Paired substitutions in a nanobody directed at a bacterial core-binding domain

The target is a core-binding (CB) domain-containing protein from Bacillota, and the binder is a nanobody of 116 residues. Structures and binding outcomes alike were computed here; none was measured. Residues are numbered sequentially along each chain shown, not by an antibody scheme.

Target sequence: MQSKPLTKLLEELEQELMRLGYTEGSLKFYRRRWKMLLDFAKSRGENYFSEQLGIDFVEKHFNILEKDFDKTLSQKDTQELRVIRMVGDFQLHHSVLRRYYKCLYPL
Starting nanobody: QVQLQESGGGLVQAGGSLRLSCAASGNINIGYIMGWYRQAPGKEREFVAGILSNSIRYADSVKGRFTISRDNAKNTVYLQMNSLKPEDTAVYYCAALQLYTLTRYWGQGTQVTVSS

In its predicted pose, the starting nanobody covered a largely helical surface of the target on which greasy residues (I55, I64, L65, F69, L81) lie among acidic ones (E51, D56, E59, E66, D68, D70). All three CDRs took part. In CDR1, I30 lay against E51 and I33 against I64 and F69. In CDR2, L52 met I55, E59 and L65, while S53 and S55 hydrogen-bonded to acidic side chains. In CDR3, L99 and L102 reached L81, Y100 sat by E51, I84 and R85, and R104 hydrogen-bonded to the backbone of F69 and K71. Framework Y37 hydrogen-bonded to D68. Each round below introduced two substitutions into the incumbent, the best design up to that point.

1. Round 1 combined I51->D in CDR2 with L102->N in CDR3. Predicted affinity fell, and the incumbent stood. I51 had made only slight contact with the target's L65, whereas L102 had sat against L73, T78 and L81. The model settled on no reliable placement for the variant, so its new contacts cannot be read. Putting a charged and a polar side chain near greasy target residues probably hurt, though the two effects cannot be separated.

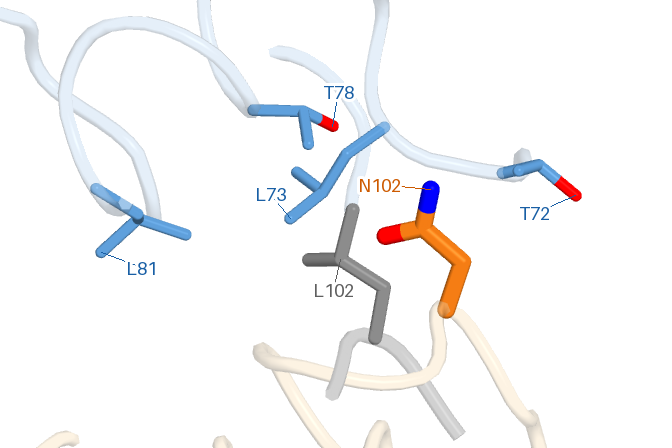
L102->N near target residues T72, L73, T78 and L81, with the old side chain in gray, the new one in orange and the target's residues in blue. Only one of the repeated predictions is pictured each time, with dashes for its possible hydrogen bonds; the text goes by what most predictions agree on, which may be fewer bonds.

2. Round 2 paired R57->E in CDR2 with R104->N in CDR3. The pair was computed to be unfavorable and was not kept. Both arginines had hydrogen-bonded to target backbone, R57 at L65 and R104 at F69 and K71, and R57 had also lain against E66. No dependable pose emerged. Glutamate beside the acidic E66 would be expected to repel, which may account for part of the loss.

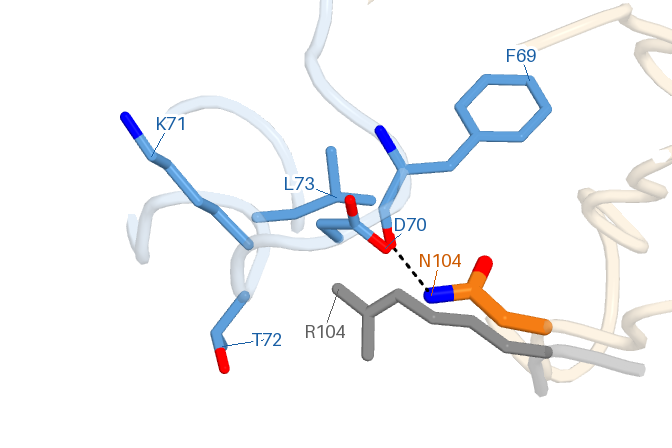
R104->N near target residues F69, D70, K71, T72 and L73.

3. Round 3 joined L52->I in CDR2 to L99->N in CDR3. This was a poorer predicted binder, and the incumbent remained. L52 had packed against I55, E59 and L65, and L99 against I55 and L81. The variant's pose was too uncertain to interpret. Asparagine is a poor match for the greasy neighbors of L99, a likely contributor; the share due to L52->I is unknown.

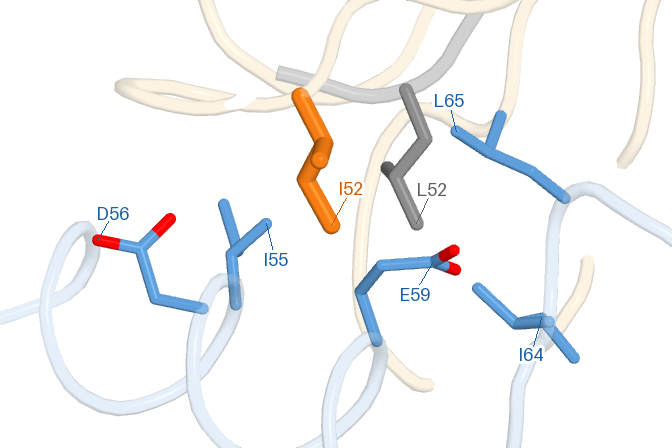
L52->I near target residues I55, D56, E59, I64 and L65.

4. Round 4 tested R57->D together with L99->M. Predicted affinity fell again, with nothing carried forward. R57 had touched L65 and E66 and hydrogen-bonded to the backbone of L65; L99 had touched I55 and L81. Once more the modelled pose was unreliable. Methionine keeps position 99 nonpolar, so the acid placed near E66 is the likelier problem, but the pairing leaves this unproven.

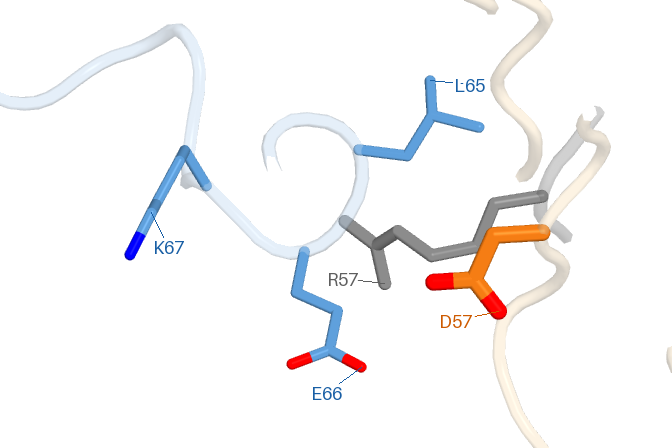
R57->D near target residues L65, E66 and K67.

5. Round 5 brought G31->N in CDR1 and I56->T in CDR2. The variant was a better predicted binder and became the incumbent. G31 had only grazed E51 and I55; N31 hydrogen-bonded to E51 and packed against I55. Position 56 kept its slight contact with L65. Nearby, I30 gained Q52 and I55, and Y37 gained D70. A polar side chain where there had been none plausibly helped, although I56->T came with it.

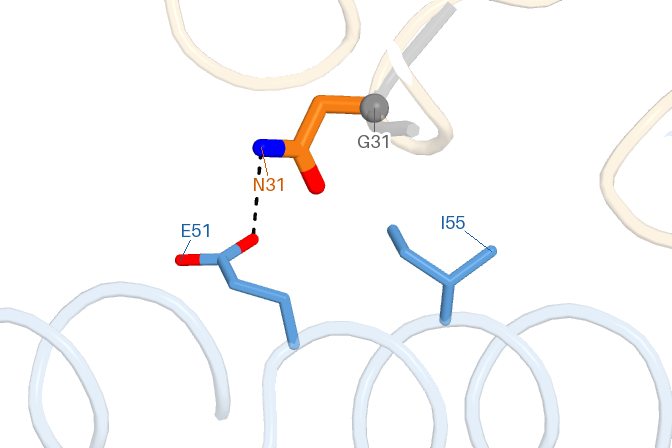
G31->N near target residues E51 and I55.

6. Round 6 placed M34->W in CDR1 alongside S55->Q in CDR2. It was computed to be unfavorable, and the incumbent held. M34 had brushed F69, while W34 found no lasting target contact. S55 had hydrogen-bonded to E59; Q55 still lay against E59 but without that bond. Y37 also lost its hydrogen bond to D68, and A95 its contact with F69. The lost polar contacts offer a reasonable explanation.

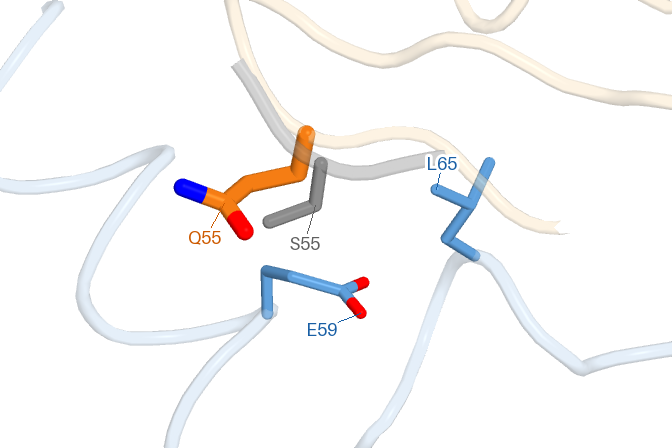
S55->Q near target residues E59 and L65.

7. Round 7 returned to R57->E/R104->N, now in the improved background. Predicted affinity fell sharply, and the pair was dropped. R57 had again been hydrogen-bonded to the backbone of L65 and packed on E66, and R104 hydrogen-bonded to the backbone of F69 and K71. The pose could not be trusted. As before, an acid facing E66 probably contributed, with the effect of R104->N unresolved.

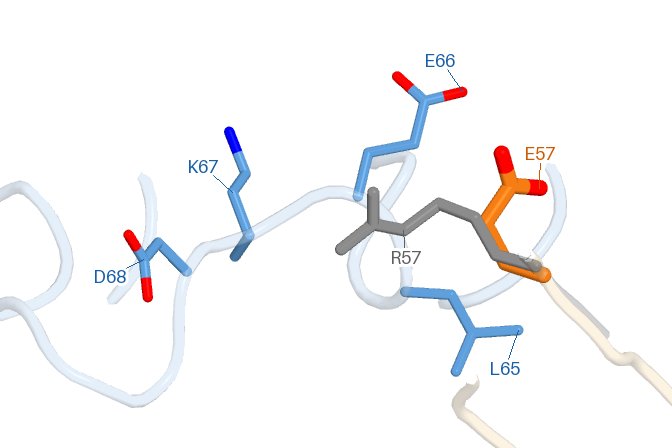
R57->E near target residues L65, E66, K67 and D68.

8. Round 8 made two CDR2 substitutions, G50->D and S55->N. The result was a much poorer predicted binder, leaving the incumbent in place. G50 had only skimmed L65, and S55 had hydrogen-bonded to E59. No credible arrangement was found for the variant. A charged side chain in place of glycine, close to greasy L65, is a plausible cause, but S55->N may have added to it.

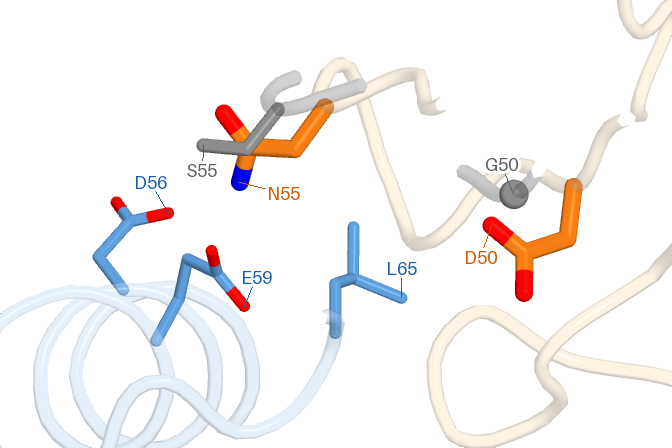
S55->N and G50->D near target residues D56, E59 and L65.

9. Round 9 coupled I33->T in CDR1 with I51->Q in CDR2. The pair was computed to be favorable and was carried forward. I33 had packed on I64, L65 and F69; T33 kept L65 and gained both contact and a hydrogen bond with D68. Q51 touched L65 and F69 only lightly. L52 gained I64 and framework F47 gained F69, while Y37 lost its hydrogen bond to D68 and R45 its salt bridge with D70. The polar match between T33 and D68 may have outweighed those losses.

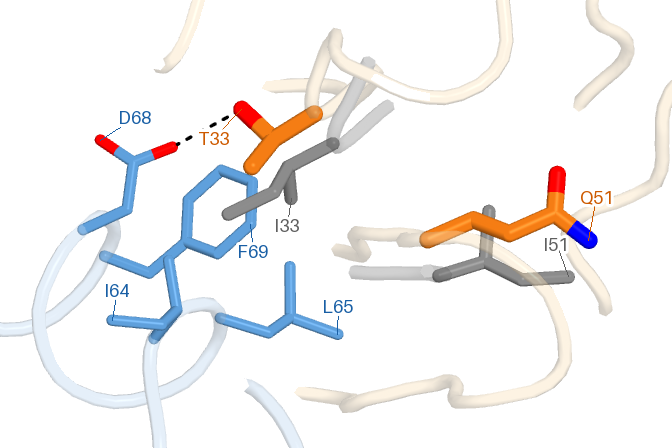
I33->T and I51->Q near target residues I64, L65, D68 and F69.

10. Round 10 changed two CDR1 residues, I30->V and M34->W. Predicted affinity rose, and this design took over as the incumbent. V30 held the same neighbors as I30, namely E51, Q52 and I55, and W34 grazed F69 just as M34 had. The listed contacts therefore do not explain the gain, nor do they show which substitution produced it.

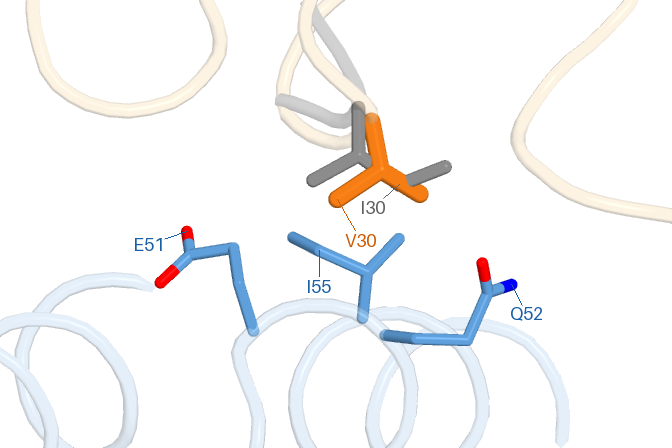
I30->V near target residues E51, Q52 and I55.

11. Round 11 altered CDR2 twice, with N54->G and R57->L. Predicted affinity was essentially unchanged, so the incumbent was retained. N54 had lightly touched Q52 and D56, and G54 touched only D56. R57 had packed on L65 and E66 and formed a salt bridge with D70; L57 gave up that bridge but added F69 to its neighbors. Greasy contact may have compensated for the lost charge pairing.

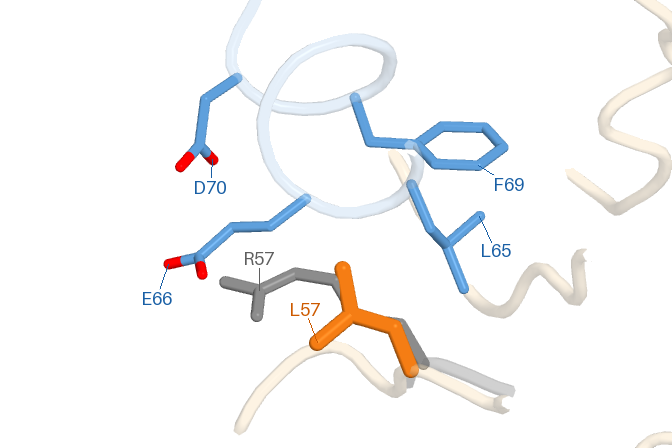
R57->L near target residues L65, E66, F69 and D70.

12. Round 12 combined G50->E in CDR2 with T101->K in CDR3. Computed binding dropped by a large margin, and neither change was kept. G50 had barely met L65 and F69, and T101 had no steady contact with the target. The variant gave no trustworthy pose. A bulky acid in place of glycine, near greasy residues and the acidic D68, is the likelier fault, though T101->K cannot be excluded.

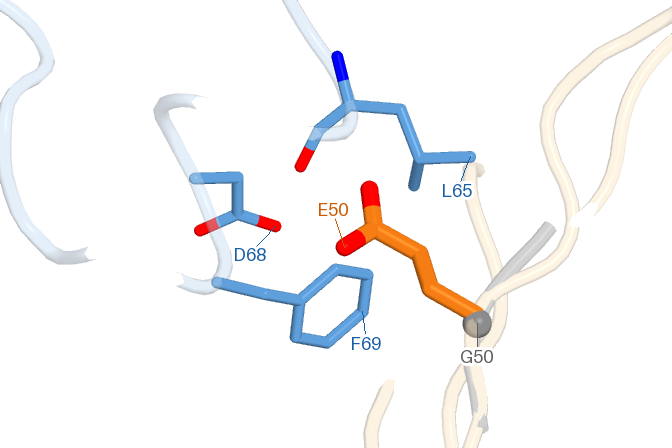
G50->E laid onto the earlier design's pose, near target residues L65, D68 and F69.

13. Round 13 introduced Y100->W and R104->V, both in CDR3. This was a far poorer predicted binder, and the incumbent stayed. W100 kept a hydrogen bond to E51 but exchanged Y100's packing on E51 and I55 for G54, I84 and L104, and the backbone hydrogen bond to R85 disappeared. V104 packed on F69 where R104 had formed a salt bridge with D68. The whole pose shifted, and V30 lost E51 and Q52. Losing the positive charge beside D68 probably mattered.

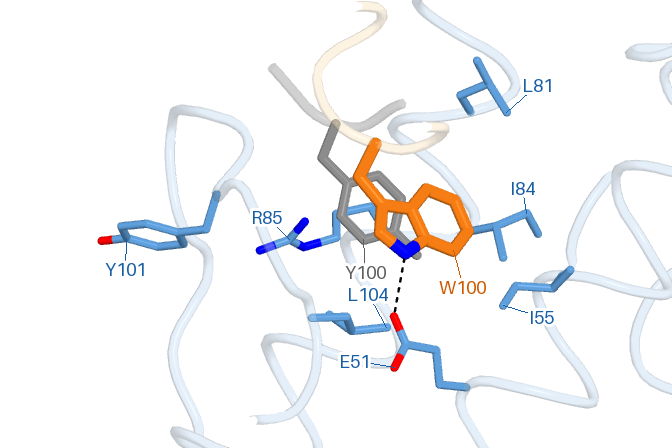
Y100->W near target residues E51, I55, L81, I84, R85, Y101 and L104.

14. Round 14 set V30->W in CDR1 beside Q51->L in CDR2. The combination was computed to be unfavorable and went no further. W30 retained E51 and Q52 but lost I55, and L51 made the same light contacts with L65 and F69 as Q51. L102 also lost T78. The larger tryptophan may simply have fitted less well than valine.

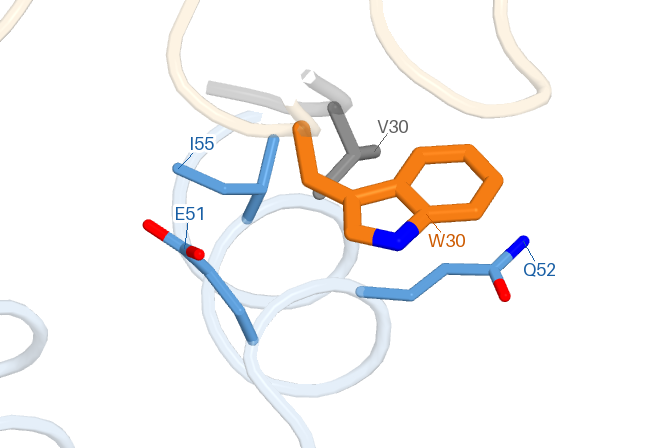
V30->W near target residues E51, Q52 and I55.

15. Round 15 put isoleucine back at position 33, T33->I, and added G35->M, also in CDR1. Predicted affinity fell, so the incumbent was unchanged. T33 had packed on L65 and D68 and hydrogen-bonded to D68; I33 packed on F69 alone. M35 held no steady contact where G35 had brushed F69. Y37 gained a hydrogen bond to D70 but lost its packing on F69. Isoleucine's inability to hydrogen-bond with D68 through its side chain fits the decline.

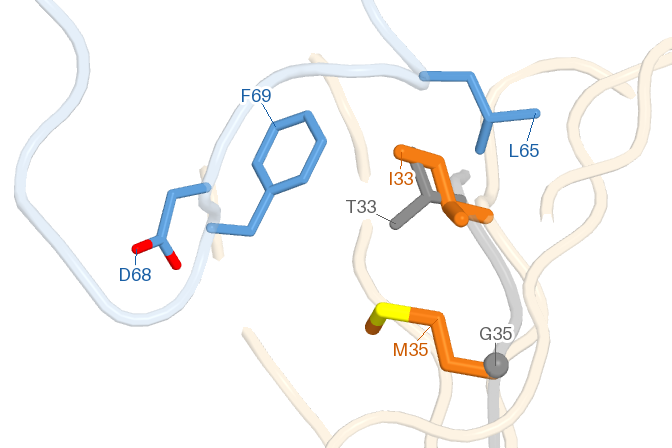
T33->I and G35->M near target residues L65, D68 and F69.

16. Round 16 tried L52->I with S55->M in CDR2. The drop in predicted affinity was large, and the incumbent survived. I52 kept all of L52's neighbors: I55, E59, I64 and L65. M55 touched D56 as well as E59. Elsewhere, N31 lost I55, T33 lost its hydrogen bond to D68, and L99 exchanged I64 for I55. A greasy side chain between two acids is a poor match, which may explain some of the fall.

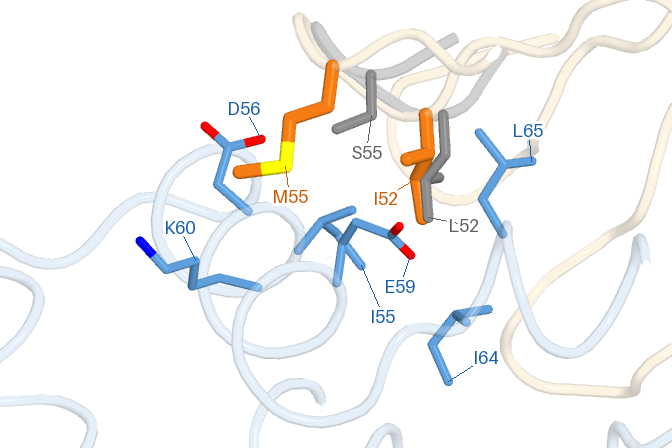
L52->I and S55->M near target residues I55, D56, E59, K60, I64 and L65.

17. Round 17 reversed position 30 with V30->I and added S53->R in CDR2. It was a much poorer predicted binder and was set aside. V30 had packed on E51, Q52 and I55, and S53 had hydrogen-bonded to Q52 and D56. The model offered no firm pose. Isoleucine had been accommodated at position 30 before, so the far larger arginine in place of serine is the likelier culprit, despite its charge suiting D56.

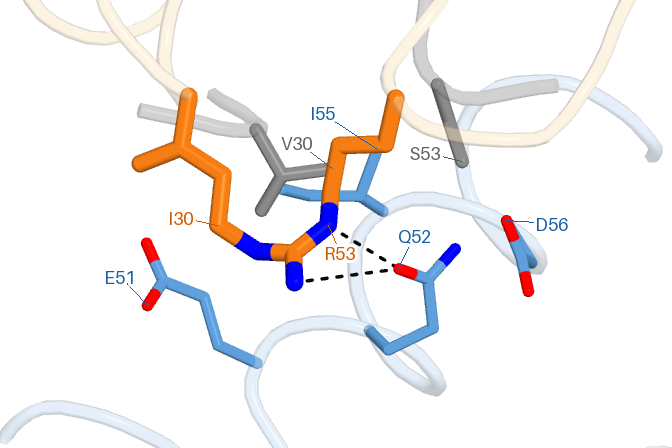
S53->R and V30->I near target residues E51, Q52, I55 and D56.

18. Round 18 converted two asparagines to aspartates, N31->D in CDR1 and N54->D in CDR2. Predicted affinity fell steeply, and the incumbent was kept. N31 had hydrogen-bonded to E51; D31 still packed on I55 but placed a negative charge near that glutamate. D54 did likewise near D56. Y100 lost I55 and its backbone hydrogen bond to R85. Repulsion between like charges is the natural inference.

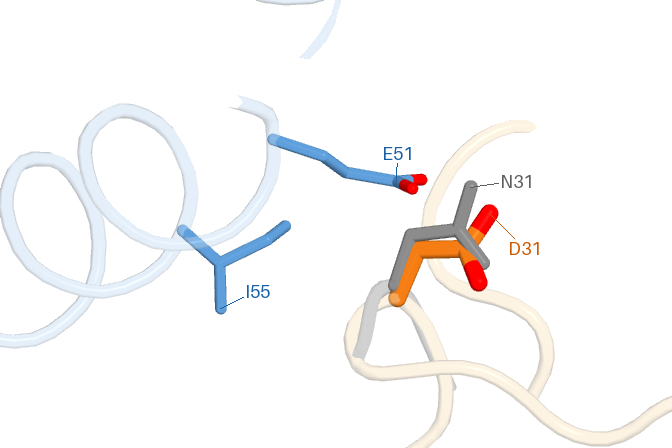
N31->D near target residues E51 and I55.

19. Round 19 substituted S55->I and T56->S in CDR2. The pair was computed to be unfavorable, and the incumbent was not replaced. S55 had packed on E59, whereas I55 only skimmed E59 and L65. S56 touched L65 as lightly as T56 had. Replacing a small polar residue with a greasy one beside E59 probably accounts for some of the loss.

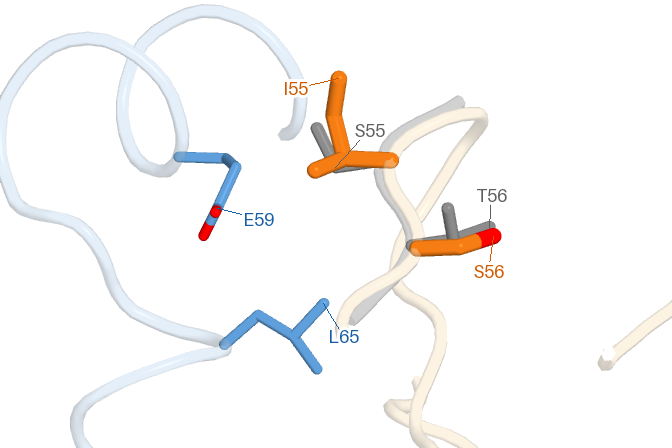
S55->I and T56->S near target residues E59 and L65.

The best design overall was the one from round 10, which carried G31->N/I56->T/I33->T/I51->Q/I30->V/M34->W. It was predicted to bind far better than the starting nanobody, in a confidently modelled pose.

Best design: QVQLQESGGGLVQAGGSLRLSCAASGNINVNYTWGWYRQAPGKEREFVAGQLSNSTRYADSVKGRFTISRDNAKNTVYLQMNSLKPEDTAVYYCAALQLYTLTRYWGQGTQVTVSS

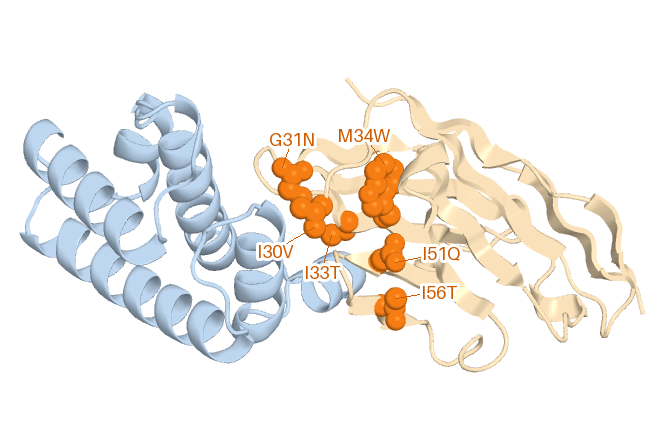
The whole final complex, with the target in pale blue, the binder in pale orange and the side chains that differ from the start as orange spheres.

What this target wants, as far as the predictions go, is a binder that pairs greasy contacts with polar groups suited to an acidic surface. In CDR1, they favor asparagine at 31, near E51, and threonine at 33, near D68; aspartate at 31 and isoleucine at 33 appeared in weaker pairs. Valine at 30 suits E51, Q52 and I55, and tryptophan at 34 did well only alongside it.

In CDR2, leucine at 52 and small, polar serines at 53 and 55 are favored, since every replacement there belonged to a losing pair. Glycine at 50 is best left alone, and acids at 50, 51, 54 and 57 are best avoided. Arginine at 57 can pair with D70, yet leucine was tolerated there, so the positive charge seems helpful rather than essential.

In CDR3, the predictions favor leucines at 99 and 102 for the greasy patch around I64, T78 and L81, tyrosine at 100 for E51 and R85, and arginine at 104 for D68. Because substitutions always came in pairs, these preferences belong to positions tested in company, and none was isolated.